# Side-chain swaps in a minibinder against a HEPN domain protein

The target was a HEPN domain-containing protein from Planctomycetota.

Target sequence: MPPWTSQDFLVIAAQRMHAADVLFQYGLYLDAAYIVGYAVECSLKALIMEHTAVEKRSQQLARITRGATMHRPETLVGILHGELGVQLPEKIVERFRRQSFAWSVDLRYETGRGDKNATEALFETARMIYEFVSQQLSGGSS

Starting binder sequence: SLFGSFLEIAENADDYSHEDLVEAIRGQYYFFQAMKSYGKLTEEDIKEYEEIFKKLKEAAEKKKKEEEAQ

A model of the two together, with the target as the first chain:
């Protein structure tokens, strides 16, 4: 259902986290890690849309959904910080140093079951981002 | 690596349009600035940024010429 609003992206993020959790419970850690990366992507896109001026939202939506680099969390953080003046909490930023590889589309080409502990770390990071963004969107309601 | 996502783009530049490579350069710059503002850059991170930035710039120029030649 295009066009997607900030709330639509947040709903999608929640759906991806749920799917990833199901995969994790079945020991499919690599698949879970791959899917939870999309939860991070959608959470950050929700925040981008929330901070985009109403008159620019159609263009911004097209950009972040069509751009070949827009599935990468680092690109999305760059838009938030460099274009929208939105900074993530330091605790979330520190996770990028430890886990930026894990959010790459490179995971789609990996074989095997994956690593449980590494995947749990990705889930923790994804949850921190989702909860921060969810609070920001909810805090805007009266 | 902190900039590994951008290195992957540079190493697979043939899969990207000129416009996408320009977005990658811009994205890397803004992400670099974000990490700098948080105080999270090491000397190694800065060297990696500069190396990857050079690769992306060269790839974008090459792709621009290829698209203009069509």
């Amino acid at each position: 259902m295009p066009p997607w609003t900030s709330q639509d992206f947040l709903v999608i993020a929640a759906q991806r986290m749920h799917a990833a959790d199901v995969l994790f419970q079945y020991g499919l850690y690599l698949d879970a890690a791959y899917i939870v990366g999309y939860a991070v992507e959608c959470s950050l896109k929700a925040l981008i849309m929330e901070h985009t001026a109403v008159e620019k939202r159609s263009q911004q939506l097209a950009r972040i959904t069509r751009g070949a680099t827009m599935h990468r969390p680092e690109t999305l953080v760059g838009i938030l910080h460099g274009e929208l003046g939105v900074q993530l909490p330091e605790k979330i930023v520190e996770r990028f140093r430890r886990q930026s590889f894990a959010w790459s589309v490179d995971l789609r080409y990996e074989t095997g079951r994956g690593d449980k502990n590494a995947t749990e770390a990705l889930f923790e990071t994804a949850r921190m981002i989702y909860e921060f963004v969810s609070q920001q969107l909810s805090g805007g309601s009266s | 690596s902190l900039f590994g996502s951008f290195l992957e783009i540079a190493e697979n530049a043939d899969d990207y349009s000129h416009e996408d490579l320009v977005e990658a350069i811009r994205g890397q710059y803004y992400f670099f600035q974000a990490m700098k503002s948080y105080g999270k850059l090491t000397e190694e991170d800065i060297k990696e940024y500069e190396e990857i930035f050079k690769k992306l710039k060269e790839a974008a120029e090459k792709k621009k010429k290829e698209e203009e030649a069509q």

Every structure and every effect on binding described here was computed, not measured.

## 1. E23R

The binder swap E23R was predicted to weaken binding greatly relative to the starting design, the first parent. In helix 2, E23 had formed a salt bridge with target R63 and rested against target M70. Arginine probably turned that attraction into repulsion, and the mutant could not be placed reliably on the target.

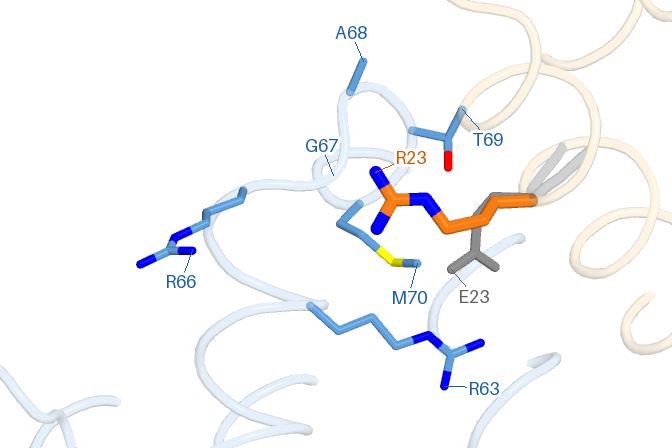
E23R overlaid on the parent's pose near target R63 and M70, with the old side chain gray, the new one orange and target residues blue. These views use one predicted model apiece and draw its polar contacts as dashes; the description keeps to bonds found in a majority of the models.

## 2. F31Q

F31Q was strongly disfavored by the calculation. The binder's F31, in helix 2, had lain against target E74, V77 and F96. With glutamine the docking became uncertain, presumably because a flexible, polar side chain covered this largely hydrophobic patch poorly.

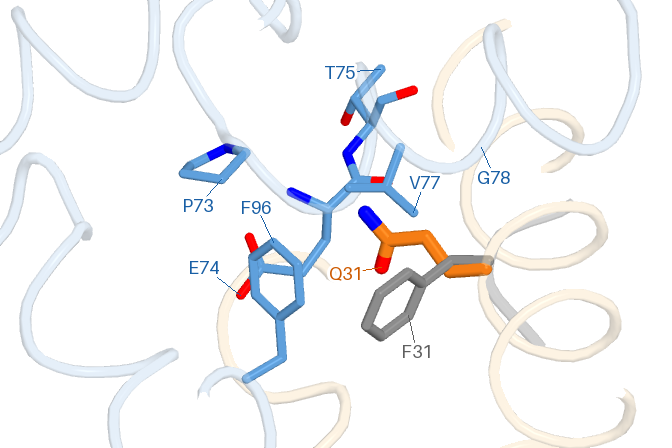
F31Q overlaid on the parent's pose near target E74, V77 and F96.

## 3. Y38F+L41F

Predicted binding was much weaker for Y38F+L41F. Binder Y38, in helix 2, had touched target Q87 and V93 and hydrogen-bonded to the backbone of target L88, while the binder's loop residue L41 had only grazed target R97. The mutant had no dependable binding mode. Losing the tyrosine hydroxyl was a plausible cause, but the added bulk at 41 could also have been responsible.

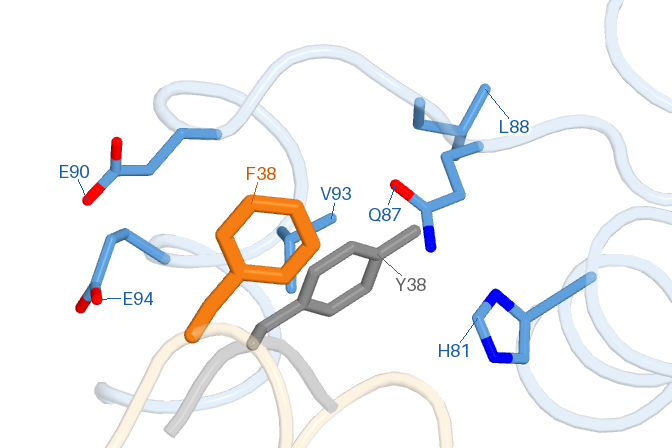
Y38F beside target Q87, L88 and V93.

## 4. E23Q

E23Q was predicted to be very damaging, and its placement on the target was unreliable. Glutamine kept the approximate shape of binder E23 but could not form its salt bridge with target R63. Together with E23R, this suggested that the negative charge itself mattered.

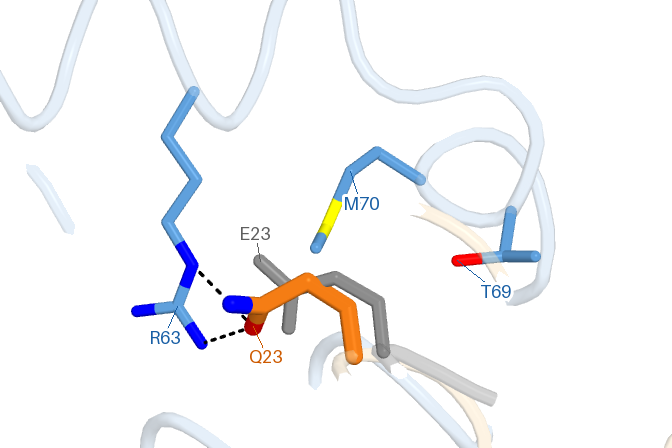
E23Q beside target R63, T69 and M70.

## 5. K40L

K40L was predicted to strengthen binding greatly, and the mutant became the parent. In a binder loop, K40 had made salt bridges with target E90 and E94 and a backbone hydrogen bond to target R97. Leucine instead lay against target V93 and E94. Nearby, binder Y38 traded contact with target Q87 for E90, and binder S37 lost its hydrogen bond to target H81.

Exposed salt bridges often contribute little because water competes for the charges, so covering nonpolar surface may have been worth more here.

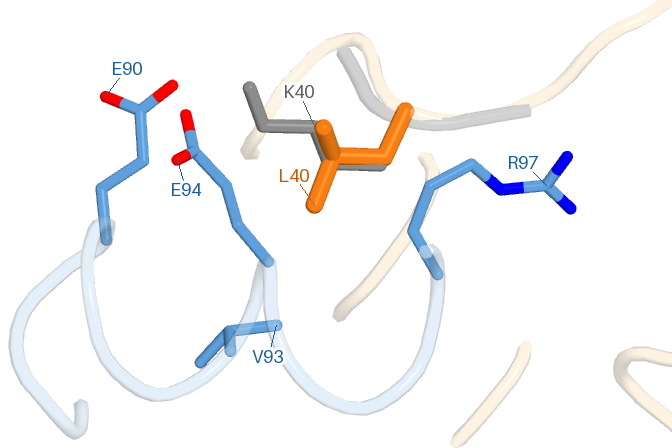
K40L beside target E90, V93, E94 and R97.

## 6. S5H

Predicted binding was reduced by S5H. Binder S5, in helix 1, had hydrogen-bonded to target R72 through both backbone and side chain. Histidine kept the backbone bond, leaned against target R72 and E74, and hydrogen-bonded to E74. The added contacts did not explain the setback, although serine's side-chain bond to R72 may have been the more useful one.

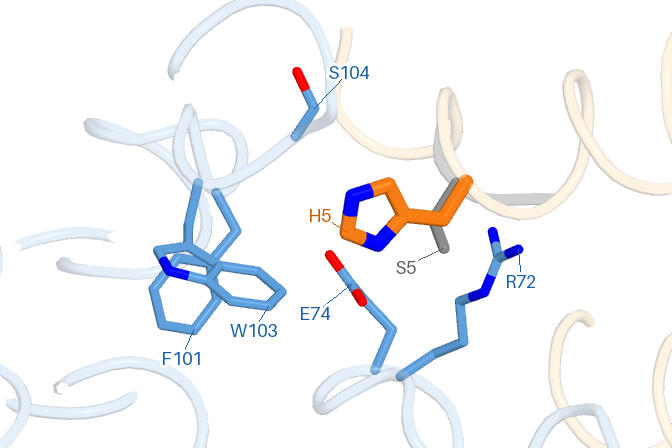
S5H beside target R72 and E74.

## 7. A34L+M35F

The calculation favored A34L+M35F, which joined K40L in the parent. In the binder's helix 2, A34 had touched only target H81, whereas leucine also reached target V77, L88 and V93. Binder M35 had touched target V93, and phenylalanine extended to F96 and R97 as well. Elsewhere, binder Y30 gained a hydrogen bond to target E83, and binder L40 lost contact with target E94.

The larger side chains probably filled the hydrophobic surface better, though the gain could not be assigned to either swap alone.

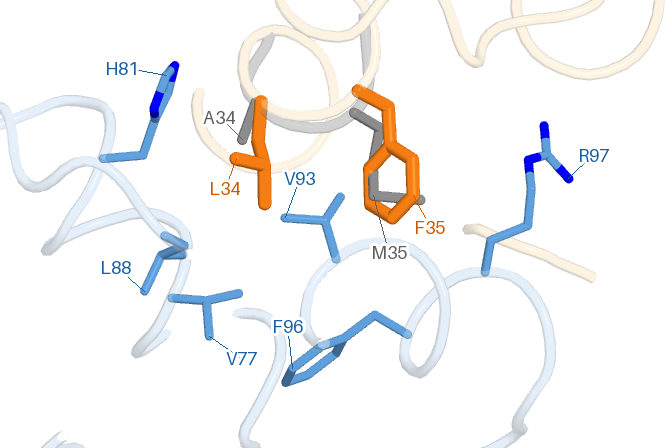
A34L+M35F beside target V77, H81, L88, V93, F96 and R97.

## 8. I9K+R26L

With I9K+R26L, predicted binding was far weaker. Binder I9, in helix 1, had nestled against target T69 and R72, and binder R26, in helix 2, had sat near the like-charged target R63. Leucine removed that potential repulsion, but lysine brought a new positive charge toward R72. This may have been why no convincing complex emerged, though the pair left the cause open.

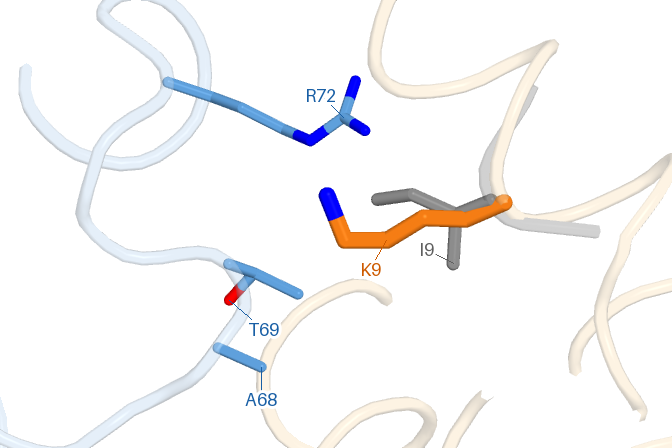
I9K overlaid on the parent's pose near target A68, T69 and R72.

## 9. F31Y

F31Y was predicted to weaken binding severely and left the docking uncertain. Tyrosine added just a hydroxyl to the binder ring that had met target E74, V77 and F96. The site may have lacked room or a hydrogen-bond partner for it. As with F31Q, a more polar residue seemed a poor fit.

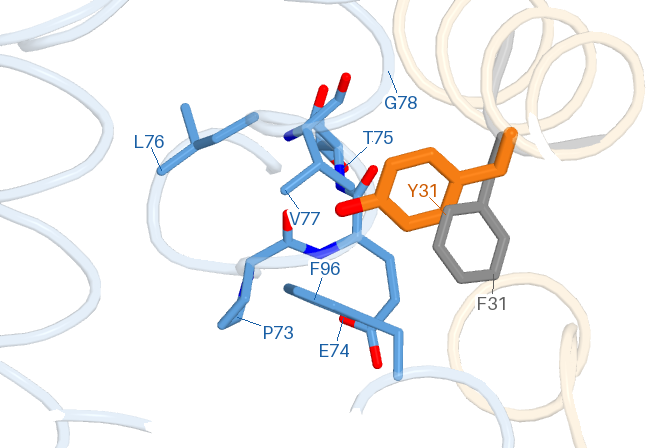
F31Y overlaid on the parent's pose near target E74, V77 and F96.

## 10. D20E

The calculation strongly disfavored D20E. Binder D20, in helix 2, had rested on target A68 and hydrogen-bonded to its backbone. Glutamate only brushed target A68 and T69, the binder shifted, and binder Y30 lost its hydrogen bond to target E83. Since the charge was the same, the extra methylene probably spoiled the geometry of the bond to A68.

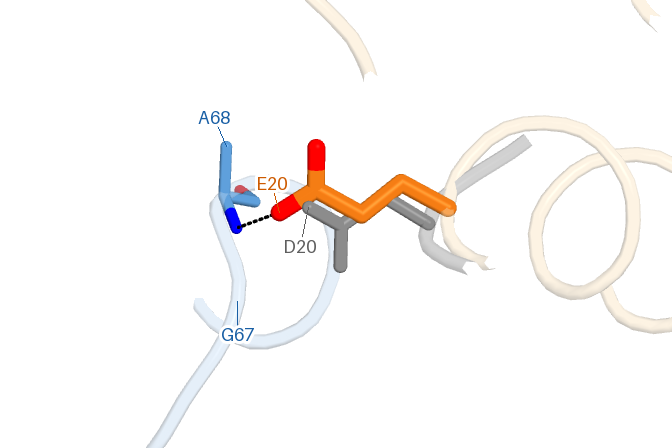
D20E beside target G67 and A68.

## 11. Y30N

Predicted binding was improved by Y30N, and this swap was added to the parent. In helix 2, binder Y30 had lain across target G78, G82 and E83 and hydrogen-bonded to E83. Asparagine kept that bond and the G78 contact. Glycines let a partner come close to a helix, so a compact side chain may have seated more easily, although the contacts alone did not explain the gain.

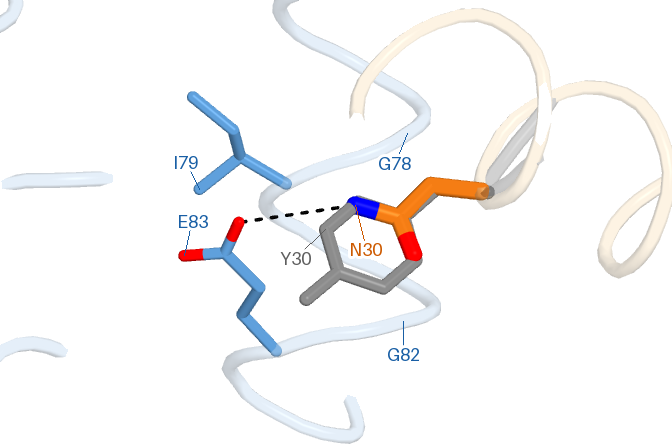
Y30N beside target G78, G82 and E83.

## 12. F35N

F35N was predicted to be highly damaging. In the parent, binder F35 had covered target V93 and F96, and with asparagine no trustworthy arrangement was found. Both methionine and phenylalanine had been accommodated here, suggesting a need for a sizeable nonpolar side chain.

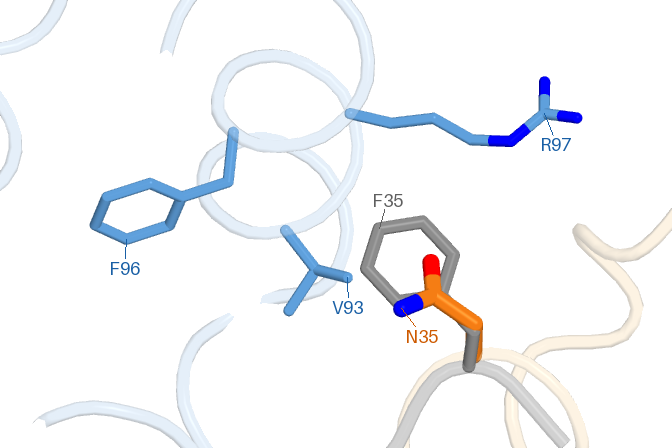
F35N beside target V93, F96 and R97.

## 13. L34N

For L34N, predicted binding was sharply reduced and the binder's position was uncertain. Binder L34 had sat among target V77, H81, L88 and V93. Asparagine is similar in size, and the smaller alanine had been accommodated earlier, so the likely problem was burying a polar amide among mostly hydrophobic neighbors.

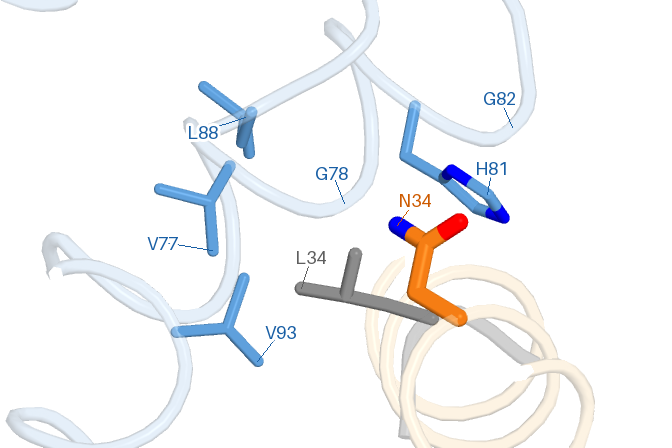
L34N overlaid on the parent's pose near target V77, H81, L88 and V93.

## 14. D20R+N30D

D20R+N30D was heavily disfavored by the calculation and gave no reliable complex. Arginine removed the short carboxylate with which binder D20 had bonded to the backbone of target A68. Aspartate put a negative charge where binder N30 had hydrogen-bonded to target E83, itself an acid. Either change could have been enough.

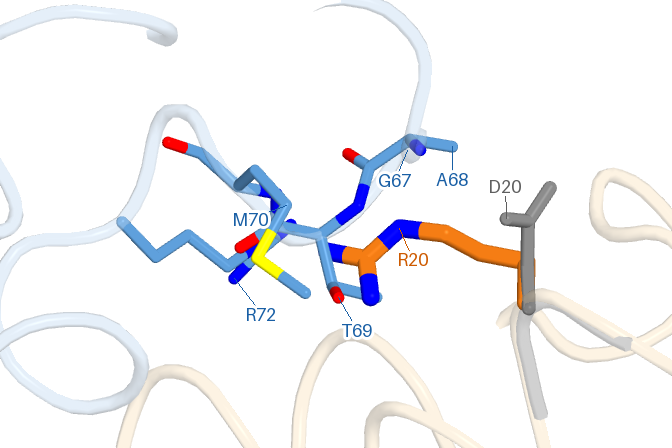
D20R overlaid on the parent's pose near target A68, T69 and R72.

## 15. D45R

Predicted binding was much weaker with D45R. From helix 3, binder D45 had formed a salt bridge with target R97. The swap removed that partner and probably set two positive charges against each other, and the docking became doubtful.

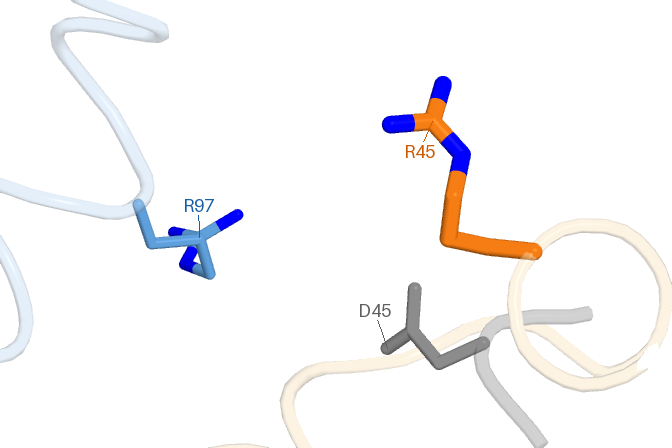
D45R overlaid on the parent's pose near target R97.

## 16. R26D

R26D was predicted to be tolerated, with binding essentially unchanged, so the parent was kept. Binder R26 had formed a salt bridge with target E83 while lying near the positive target R63, and aspartate made no consistent contact. Binder N30 gained contact with target G82, binder D20 lost its bond to target A68, and binder L34 lost touch with target L88. Losing an attraction and a repulsion together may have roughly balanced out.

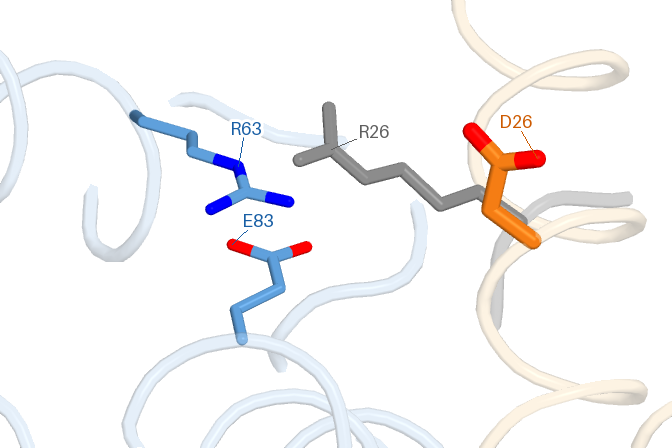
R26D beside target R63 and E83.

## 17. L2I+I9M

L2I+I9M was predicted to weaken binding greatly. Binder L2, in the N-terminal loop, had touched target R97, and binder I9 had met target T69 and R72. Neither replacement held a lasting contact, and the binder moved. Its E8 lost a salt bridge with target R72, its D20 the bond to target A68, and its E23 the contact with target M70. Both swaps stayed hydrophobic, so shape probably mattered, though at which position was unclear.

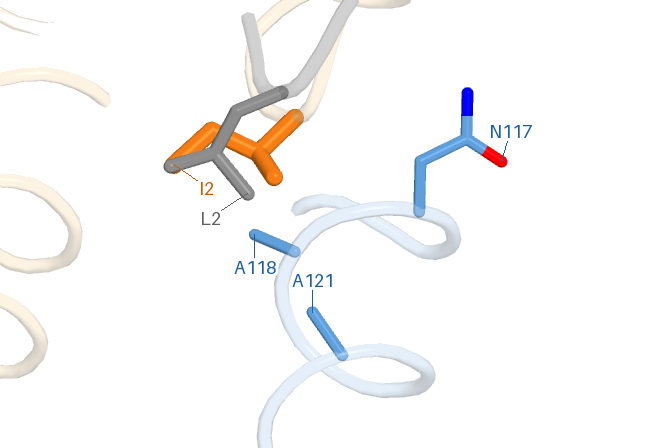
L2I, with the old binder overlaid on the new pose, near target N117, A118 and A121.

## 18. N30K

The calculation strongly disfavored N30K, which could not be docked with certainty. Binder N30 had touched target G78 and hydrogen-bonded to target E83. Lysine might have paired with E83, but its charge may have been costly to bury against the helix, where neutral tyrosine and asparagine had both been accommodated.

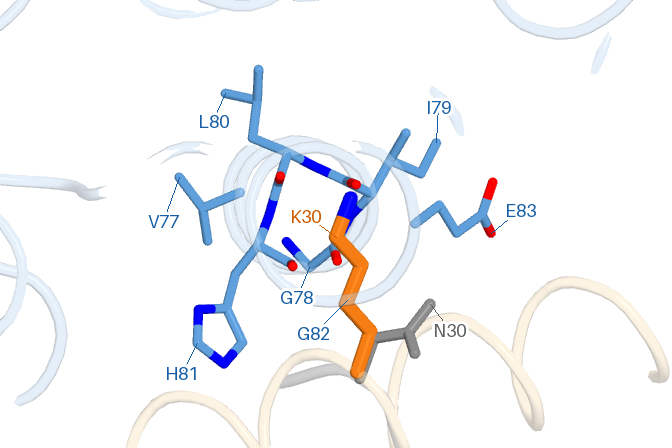
N30K overlaid on the parent's pose near target G78, G82 and E83.

## 19. D45Y

D45Y was predicted to be very damaging and yielded no credible binding mode. Tyrosine can stack against arginine, but it could not replace the salt bridge between binder D45 and target R97. With D45R, this pointed to a need for negative charge.

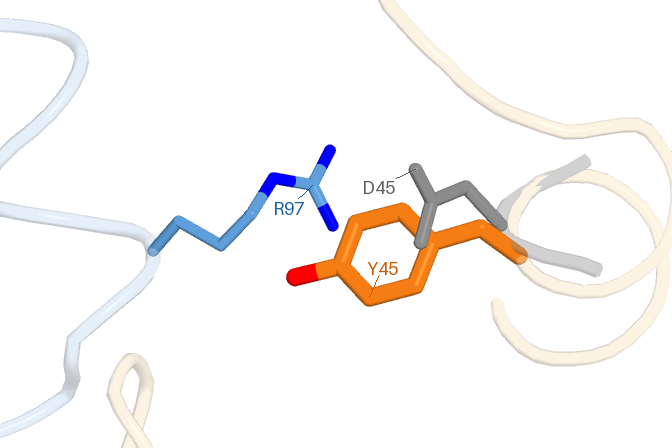
D45Y overlaid on the parent's pose near target R97.

## The best design and what the target wants

The best design carried Y30N+A34L+M35F+K40L. Its interface was modelled with confidence, and its predicted binding was much stronger than that of the starting design.

Final binder sequence: SLFGSFLEIAENADDYSHEDLVEAIRGQYNFFQLFKSYGLLTEEDIKEYEEIFKKLKEAAEKKKKEEEAQ

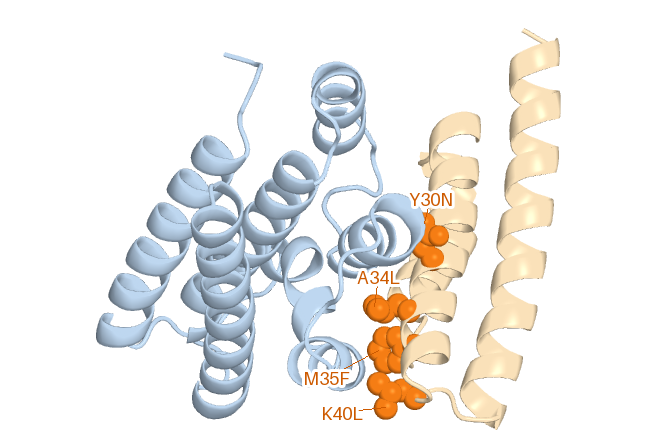
The final complex, with the target pale blue, the binder pale orange and the side chains that differ from the start as orange spheres.

The predictions favored a hydrophobic center, with binder F31, L34 and F35 covering target V77, L88, V93 and F96. Polar swaps at these positions were strongly disfavored, even a single added hydroxyl at 31. Leucine was preferred to lysine at binder position 40, although in the final model it kept only a backbone hydrogen bond to target R97, leaving the reason uncertain.

Around this center, the predictions favored acids at binder positions 23 and 45, facing target R63 and R97, and disfavored both neutral and positive replacements. They also favored short polar side chains on the binder: S5 at target R72, D20 at the backbone of target A68, and neutral N30 at target E83. Longer replacements at 5 and 20, and lysine at 30, were changes to avoid.

Binder L2, I9 and Y38 appeared worth keeping, though they had been changed only in double mutants. Binder position 26 tolerated a charge reversal and seemed the least demanding of those tested.